Engineer: What surface of the target does this nanobody cover?

Analyst: The target is the cation transport regulator ChaC from Thermoflavimicrobium dichotomicum, and the site spans a helical stretch near its C-terminus, with neighbouring strands and loops. Every structure, gain, loss and neutral effect here is computed rather than measured.

Engineer: The target sequence is: MTLYFAYGSCMHEQDFRDTVPFFERLGRAILYDRSLAFTHWSTSPRRKEPTGAADIVFDPGQIVEGILYRIDEKYLSRLRRREGYPLVYQEETITVEFNGKMVEGVLTYSVVDKSEREFAPSEEYATLILEGGRTELDGAYLQRLQEHIKWLQVVGFRP

The starting nanobody is: QVQLQESGGGLVQAGGSLRLSCTTSGLTSSIKTMSWFRQAPGEEREFVGAIRWGPGIKDYADSVKGRFTISRDNAKNTFYLQMNSLKTEDTAVYYCAASETGFITRNASLGYWGQGTQVTVSS

Modelled complex:
Amino acid sequence: MTLYFAYGSCMHEQDFRDTVPFFERLGRAILYDRSLAFTHWSTSPRRKEPTGAADIVFDPGQIVEGILYRIDEKYLSRLRRREGYPLVYQEETITVEFNGKMVEGVLTYSVVDKSEREFAPSEEYATLILEGGRTELDGAYLQRLQEHIKWLQVVGFRP
Amino acid sequence: QVQLQESGGGLVQAGGSLRLSCTTSGLTSSIKTMSWFRQAPGEEREFVGAIRWGPGIKDYADSVKGRFTISRDNAKNTFYLQMNSLKTEDTAVYYCAASETGFITRNASLGYWGQGTQVTVSS
């Protein structure tokens, strides 16, 4: 069993189940000294249209909220394929706060070639993130994230 | 509380260059994003570019991409807009703005704004 931290579309339970059919959804976790940014332009056929895709970037004093999962290692190959590992996303081992305790050895993914500009997330992709976090993530975090996404949909880069 | 002061505006010929500065003071450690906006007479305020302070990620409007460059000097609490290959269409009052969130917003009541500096590009 592997602990996995999702902060993008994999927070959406139904969408994630298409990749990892069996998992334990543990709940909200916090990654410190990082911020969420849309540093990759995805043309994945998984989505109806191209989209700015989520990433985590170093940002002292900021946080990323996400969902902590427990998954069977036999599904790691499916998750890696979804992430375009190792060319698009790389694997990281991180520490997250879960239920007031620091949990080490947690798997996550981050963009290999990060853009200096943020890309615009599509409506479909943004919905997966916001709905995926709706019931468990902090409301103020989601409101700030939604405002950022709306801004990028106006001014974000679209190659 | 954060105060912003723009400087470096003026008159320049088309094809020329100008560098704007935005100096911040007050509780500057709370600033998470810095932005440039511009407004021509009779038009709405237009986004020019921004930087997310911590990661250094920069965004630009398509109309200025490749011509304008944002930079910062953390030691001086100063944020710059280098404007190259200026066009008459770049004539506007340029404003800097700051936000305490890690996210950009165009809502003036949620951020700090400078007084503006005039840039005039003559043909």

Numbering runs sequentially along each chain, with no antibody scheme. Each design mutates the reference, meaning the best binder so far. True or false: P55L, in CDR2, weakens predicted binding.

Analyst: True, it is predicted to weaken. Neither the starting nanobody nor this design settles into a reliable pose, so contacts cannot say why.

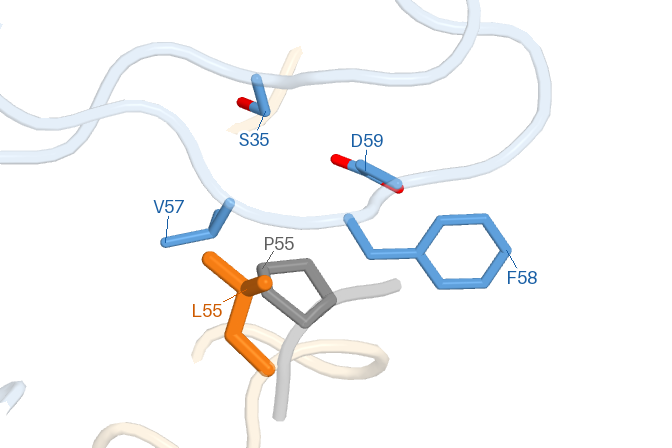
P55L near target S35, V57, F58 and D59, with the old side chain gray, the new one orange and target residues blue. The close-ups each come from a single predicted structure, whose polar contacts are dashed; the text counts only contacts that most of the models share.

Engineer: Give me a call on F103E in CDR3: keep, cut, or indifferent?

Analyst: Cut; predicted binding worsens. An aromatic ring gives way to a negative charge, but the binder's placement is uncertain with either.

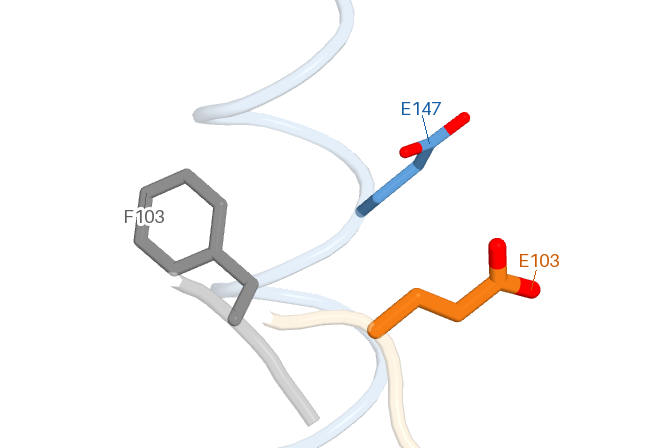
F103E near target E147, with the old binder laid onto the new pose.

Engineer: Would T101N+F103S, both in CDR3, help or hurt?

Analyst: Hurt, by the prediction. There is still no dependable pose, and neither mutation can be blamed individually.

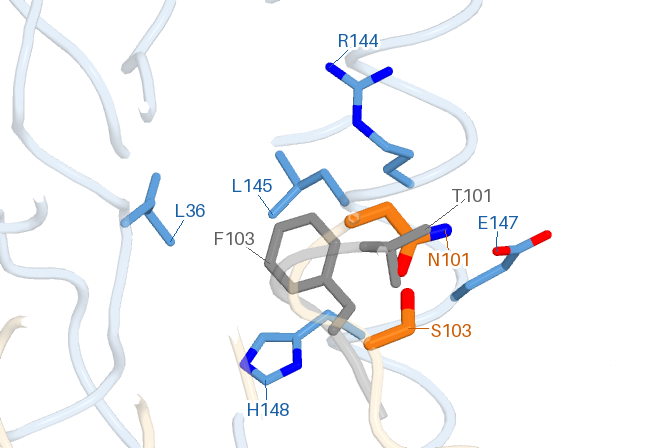
T101N+F103S near target L36, R144, L145, E147 and H148.

Engineer: True or false: D59W in CDR2 makes a weaker binder.

Analyst: True, as modelled. A small acid becomes a bulky aromatic, and the docking remains too uncertain to explain the drop.

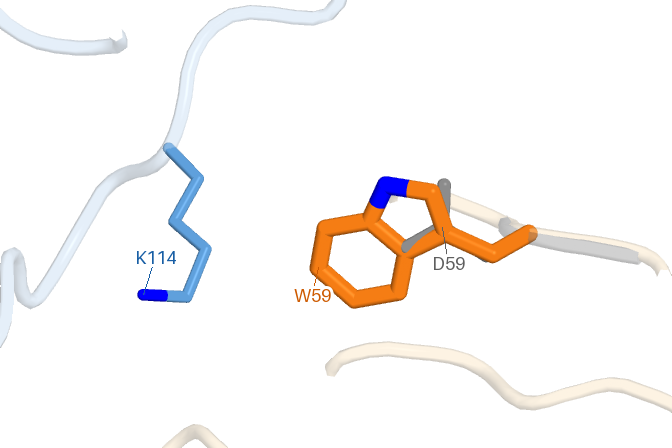
D59W near target K114, with the old binder laid onto the new pose.

Engineer: Keep or cut F103L?

Analyst: Cut; computed binding falls. Leucine preserves the hydrophobic character, but again there is no trustworthy pose to interpret. The starting nanobody remains the reference.

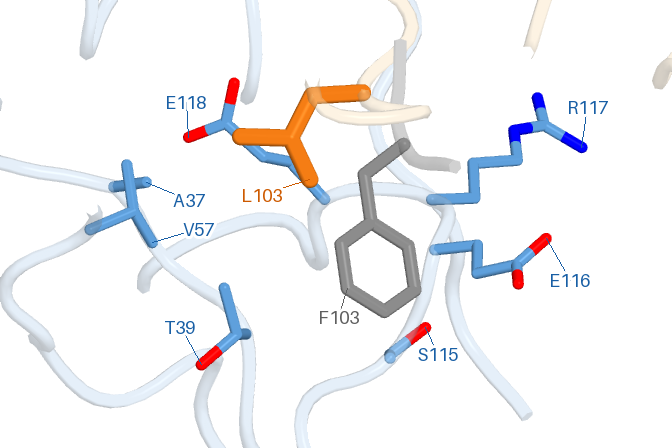
F103L near target A37, T39, V57, S115, E116, R117 and E118.

Engineer: Would R106L in CDR3 help or hurt?

Analyst: Help, with a large predicted gain. The complex now has a well-defined pose, in which the binder's L106 rests against target W151. A likely reason is that leucine can cover the tryptophan ring without the cost of pulling a charge out of water. This design becomes the reference.

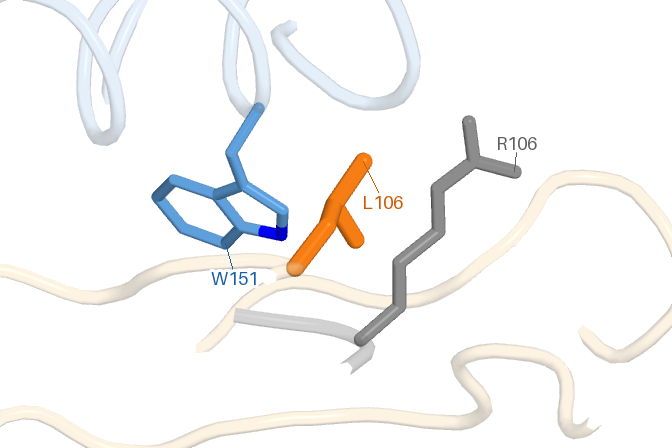
R106L beside target W151.

Engineer: True or false: R52E in CDR2 weakens the interaction.

Analyst: True, it is predicted to be much weaker. The binder's R52 forms a salt bridge with target E118, hydrogen bonds to S35, H148 and the L36 backbone, and lies against E118 and H148. With glutamate, the pose is no longer reliable. Presumably the shorter acid cannot donate those hydrogen bonds and is repelled by E118.

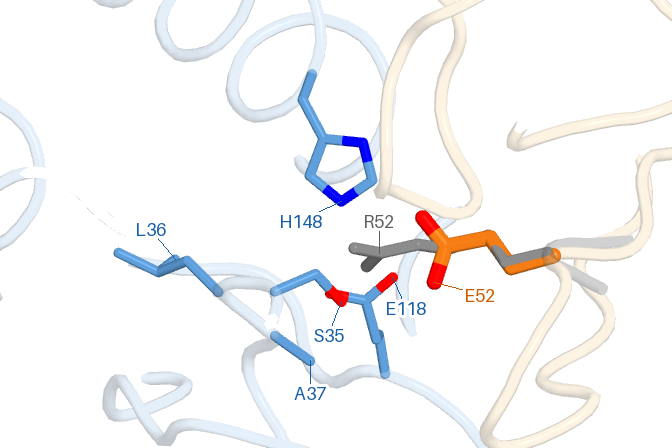
R52E near target S35, L36, A37, E118 and H148, with the variant laid onto the earlier pose.

Engineer: What is your call on P55L, now on top of R106L?

Analyst: Cut; predicted binding drops sharply. The binder's P55 sits against target V57 and D59, whereas the leucine design has no dependable placement. Proline's compact ring may both fit this spot and hold CDR2 in shape.

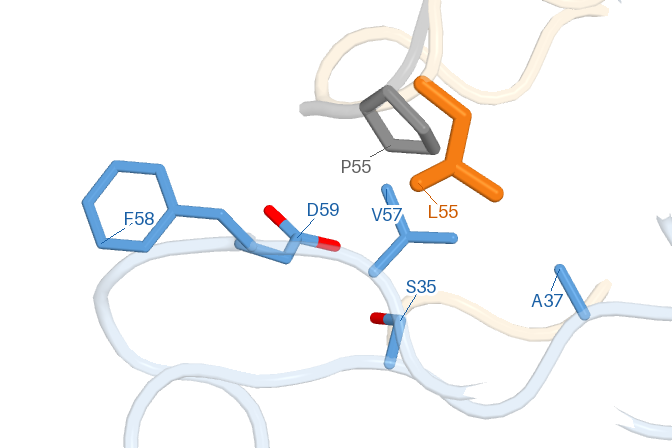
P55L near target S35, A37, V57, F58 and D59.

Engineer: Would S99N+T105S in CDR3 help or hurt?

Analyst: Help, the prediction says. The binder's S99 only grazes target R144, while the longer asparagine hydrogen bonds to it. At binder position 105, serine preserves threonine's hydrogen bond to target E147. The binder's I104 also gains a backbone-to-backbone hydrogen bond with target H148. This comparison cannot divide the credit, and both mutations enter the reference.

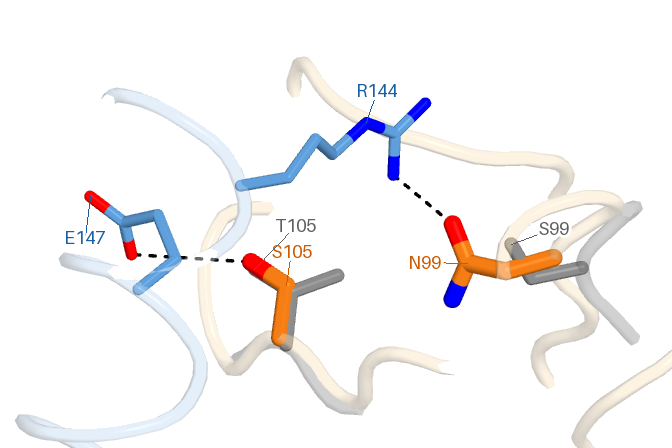
S99N+T105S beside target R144 and E147.

Engineer: True or false: T101D in CDR3 makes the binder weaker.

Analyst: False, it is predicted to be stronger. Threonine simply leans on target R144; aspartate keeps that contact and adds a salt bridge, which plausibly drives the gain. The binder's F103 backbone also hydrogen bonds to R144, and its A50 meets target W151. Packing is lost between binder F103 and target L36, and between binder L110 and R144. The reference now carries R106L+S99N+T105S+T101D.

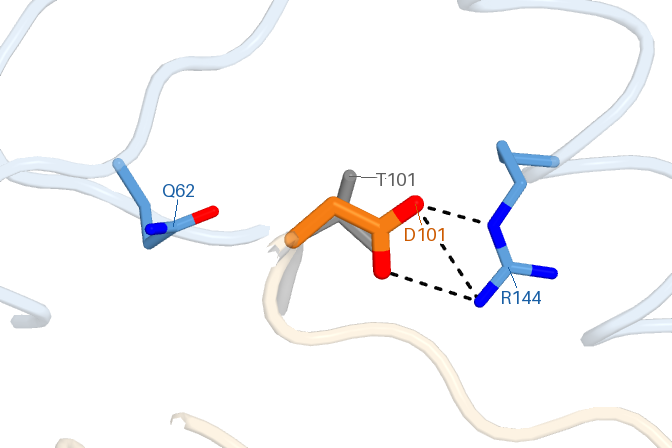
T101D near target Q62 and R144.

Engineer: And F103L on this reference: keep, cut, or indifferent?

Analyst: Cut; modelled binding worsens. The binder's F103 nestles among target Y141, R144, L145 and H148. Leucine retains the backbone hydrogen bond and the contacts with R144 and H148, but misses Y141 and L145, suggesting it is too small for the space. Farther away, binder F47 and D59 lose target F157, and binder A50 loses W151.

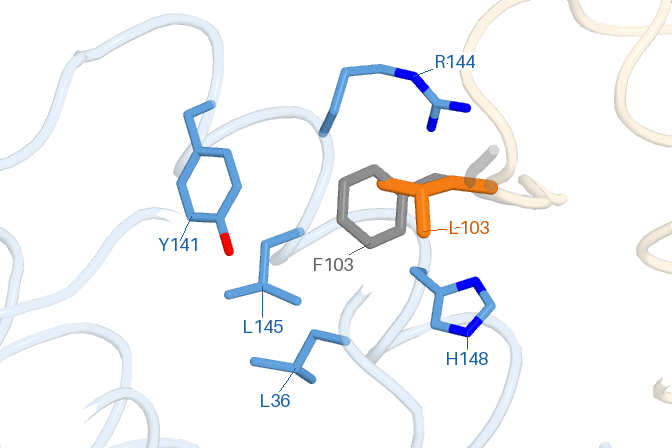
F103L near target L36, Y141, R144, L145 and H148.

Engineer: Does P55G help or hurt?

Analyst: It hurts badly in the prediction. Glycine gains a backbone hydrogen bond with target F58 but gives up proline's packing on target V57 and D59. The same distant contacts with target F157 and W151 disappear. Since both a larger and a smaller residue fare poorly, proline's shape and rigidity seem to matter.

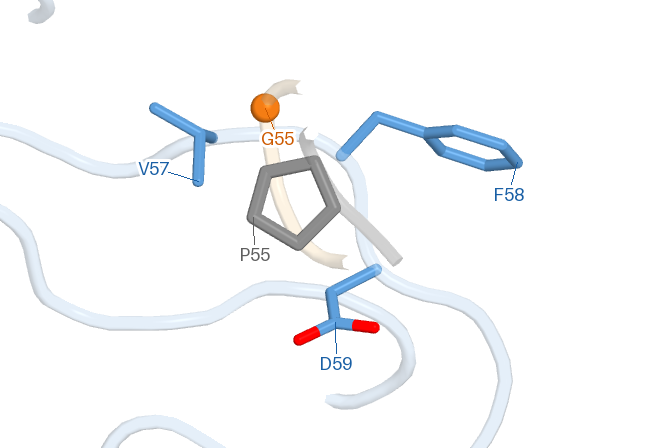
P55G near target V57, F58 and D59.

Engineer: True or false: the reversion N99S weakens binding.

Analyst: True, computed binding weakens. Serine gives up the hydrogen bond to target R144 and scarcely reaches it. The binder's E100 backbone gains a bond to target Q62, but its D59 loses one to the target's E118 backbone, and the F157 contacts go. This isolates position 99 and supports asparagine's contribution, at least alongside binder D101.

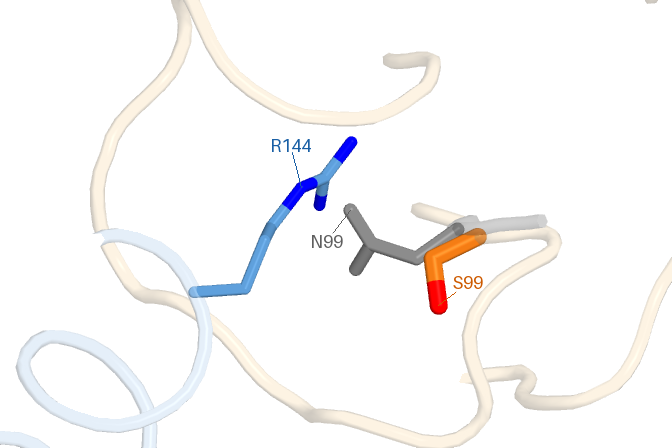
N99S beside target R144.

Engineer: Give me a call on I104L in CDR3.

Analyst: Cut; predicted binding is far worse. Local contacts don't explain it, since both residues lie against target H148 and W151 and make the same backbone hydrogen bonds to H148. Elsewhere, binder D59 loses its packing on target R117 and F157, and binder F47 loses F157. Perhaps the different branching shifts how the nanobody sits.

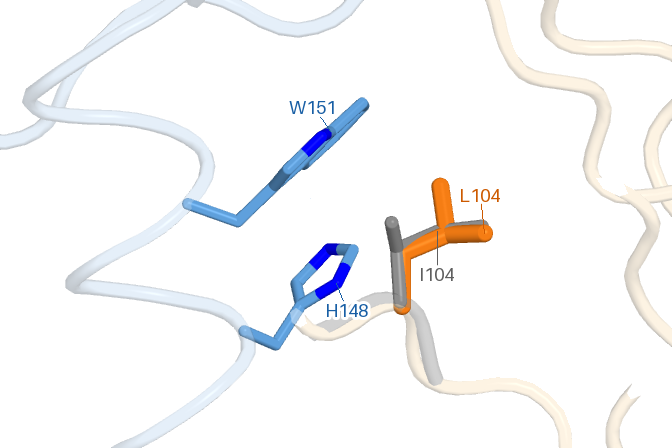
I104L beside target H148 and W151.

Engineer: Would F103S alone help or hurt?

Analyst: Hurt, by a wide predicted margin, and the pose becomes unreliable. Serine has little to offer the space that phenylalanine fills among target Y141, R144, L145 and H148. With leucine's milder drop, this suggests a need for hydrophobic bulk, preferably a ring.

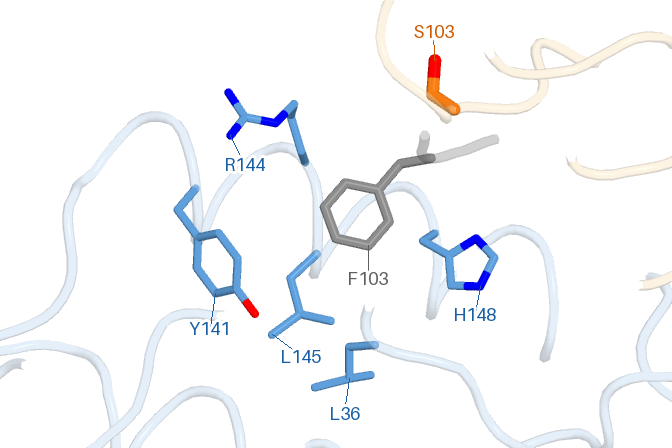
F103S near target L36, Y141, R144, L145 and H148.

Engineer: True or false: D59N+S105R makes a weaker binder.

Analyst: True, it is expected to be weaker. Asparagine at binder position 59 removes a like-charge pairing with target E118 and keeps the bond to its backbone, but forfeits the salt bridge with R117 and contact with F157. Arginine at 105 touches target E147 without serine's hydrogen bond, and brings positive charge near R144. The binder's N99 loses its bond to R144, though its K58 gains a backbone bond with target E116. Either mutation, or both, could be responsible.

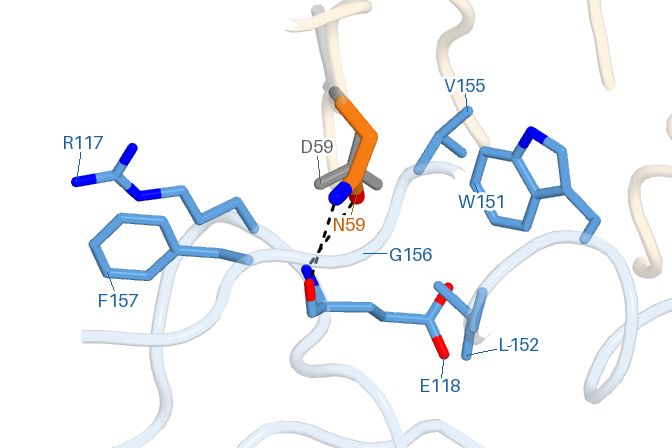
D59N near target R117, E118, W151, L152, V155, G156 and F157.

Engineer: Keep, cut, or indifferent on S105G?

Analyst: Cut; predicted binding declines. Without the hydroxyl, the hydrogen bond to target E147 disappears, and glycine only brushes R144, E147 and W151. The binder's L106 also loses target V154, and the F157 contacts go. A small hydrogen-bond donor seems to suit this position.

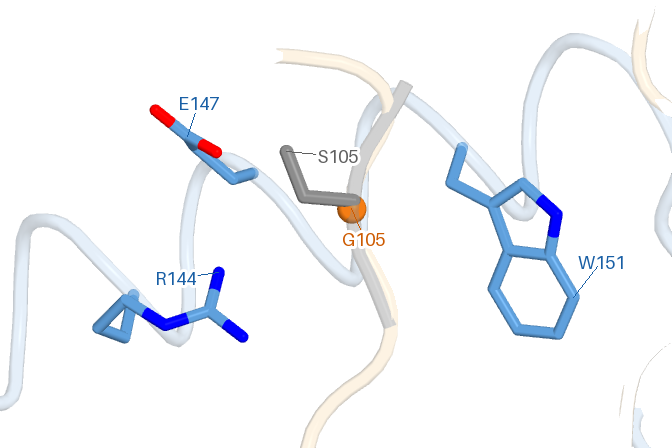
S105G near target R144, E147 and W151.

Engineer: Would K32T in CDR1 help or hurt?

Analyst: Hurt, and the predicted loss is large. Lysine rests against target Q62; threonine keeps that contact, adds a hydrogen bond to it and touches target D59. Those local gains don't explain the result. Across the interface, binder F47 and D59 lose target F157 and binder A50 loses W151, but those losses also accompany milder drops, so the cause is uncertain.

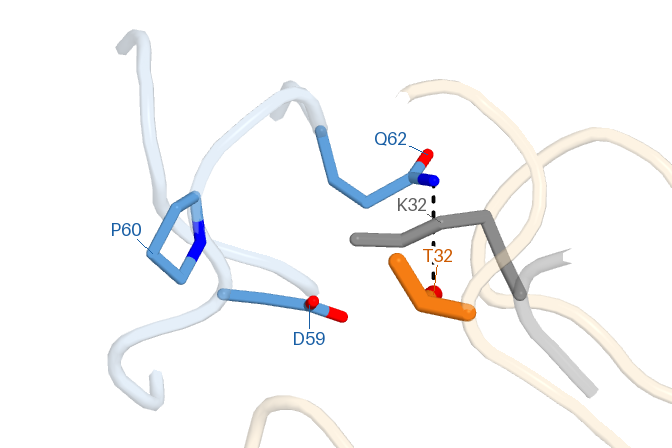
K32T near target D59, P60 and Q62.

Engineer: Which design comes out best overall?

Analyst: The one carrying S99N+T101D+T105S+R106L. Its predicted binding is far better than the start's, and its interface is modelled with confidence.

Its sequence is: QVQLQESGGGLVQAGGSLRLSCTTSGLTSSIKTMSWFRQAPGEEREFVGAIRWGPGIKDYADSVKGRFTISRDNAKNTFYLQMNSLKTEDTAVYYCAANEDGFISLNASLGYWGQGTQVTVSS

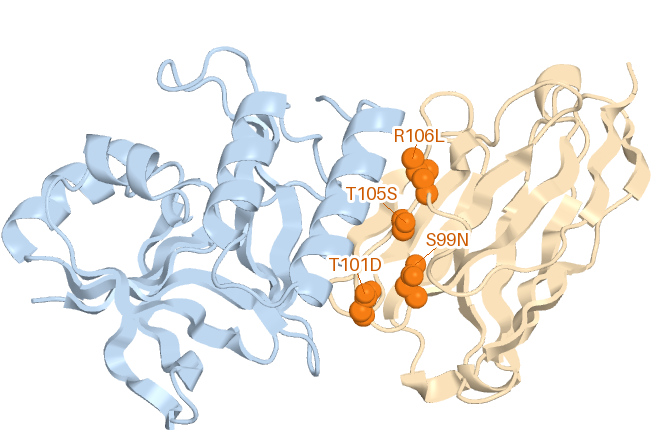
The final complex, with the target pale blue, the binder pale orange and side chains that differ from the start as orange spheres.

Engineer: So what does this target want from a binder?

Analyst: Along the helix, the predictions favor hydrophobic cover from CDR3: leucine at binder position 106 against target W151 and V154, isoleucine at 104 against H148 and W151, and phenylalanine at 103 among Y141, R144, L145 and H148. Around these they favor matched polar partners, with binder N99 and D101 engaging target R144, and a small hydroxyl at 105 for target E147.

In CDR2 they favor arginine at 52 facing target E118, and proline at 55 against target V57 and D59. The binder's D59 and D62 pair with target R117, and its framework F47 covers target W151, V155 and F157, although these roles are not tested in isolation in this pose.

The predictions argue against reversing the charge at binder position 52, replacing P55, shrinking F103, removing the hydroxyl at 105 or having arginine at 106. They also disfavor I104L and K32T, which show that preserving or adding local contacts can still leave the whole interface worse off.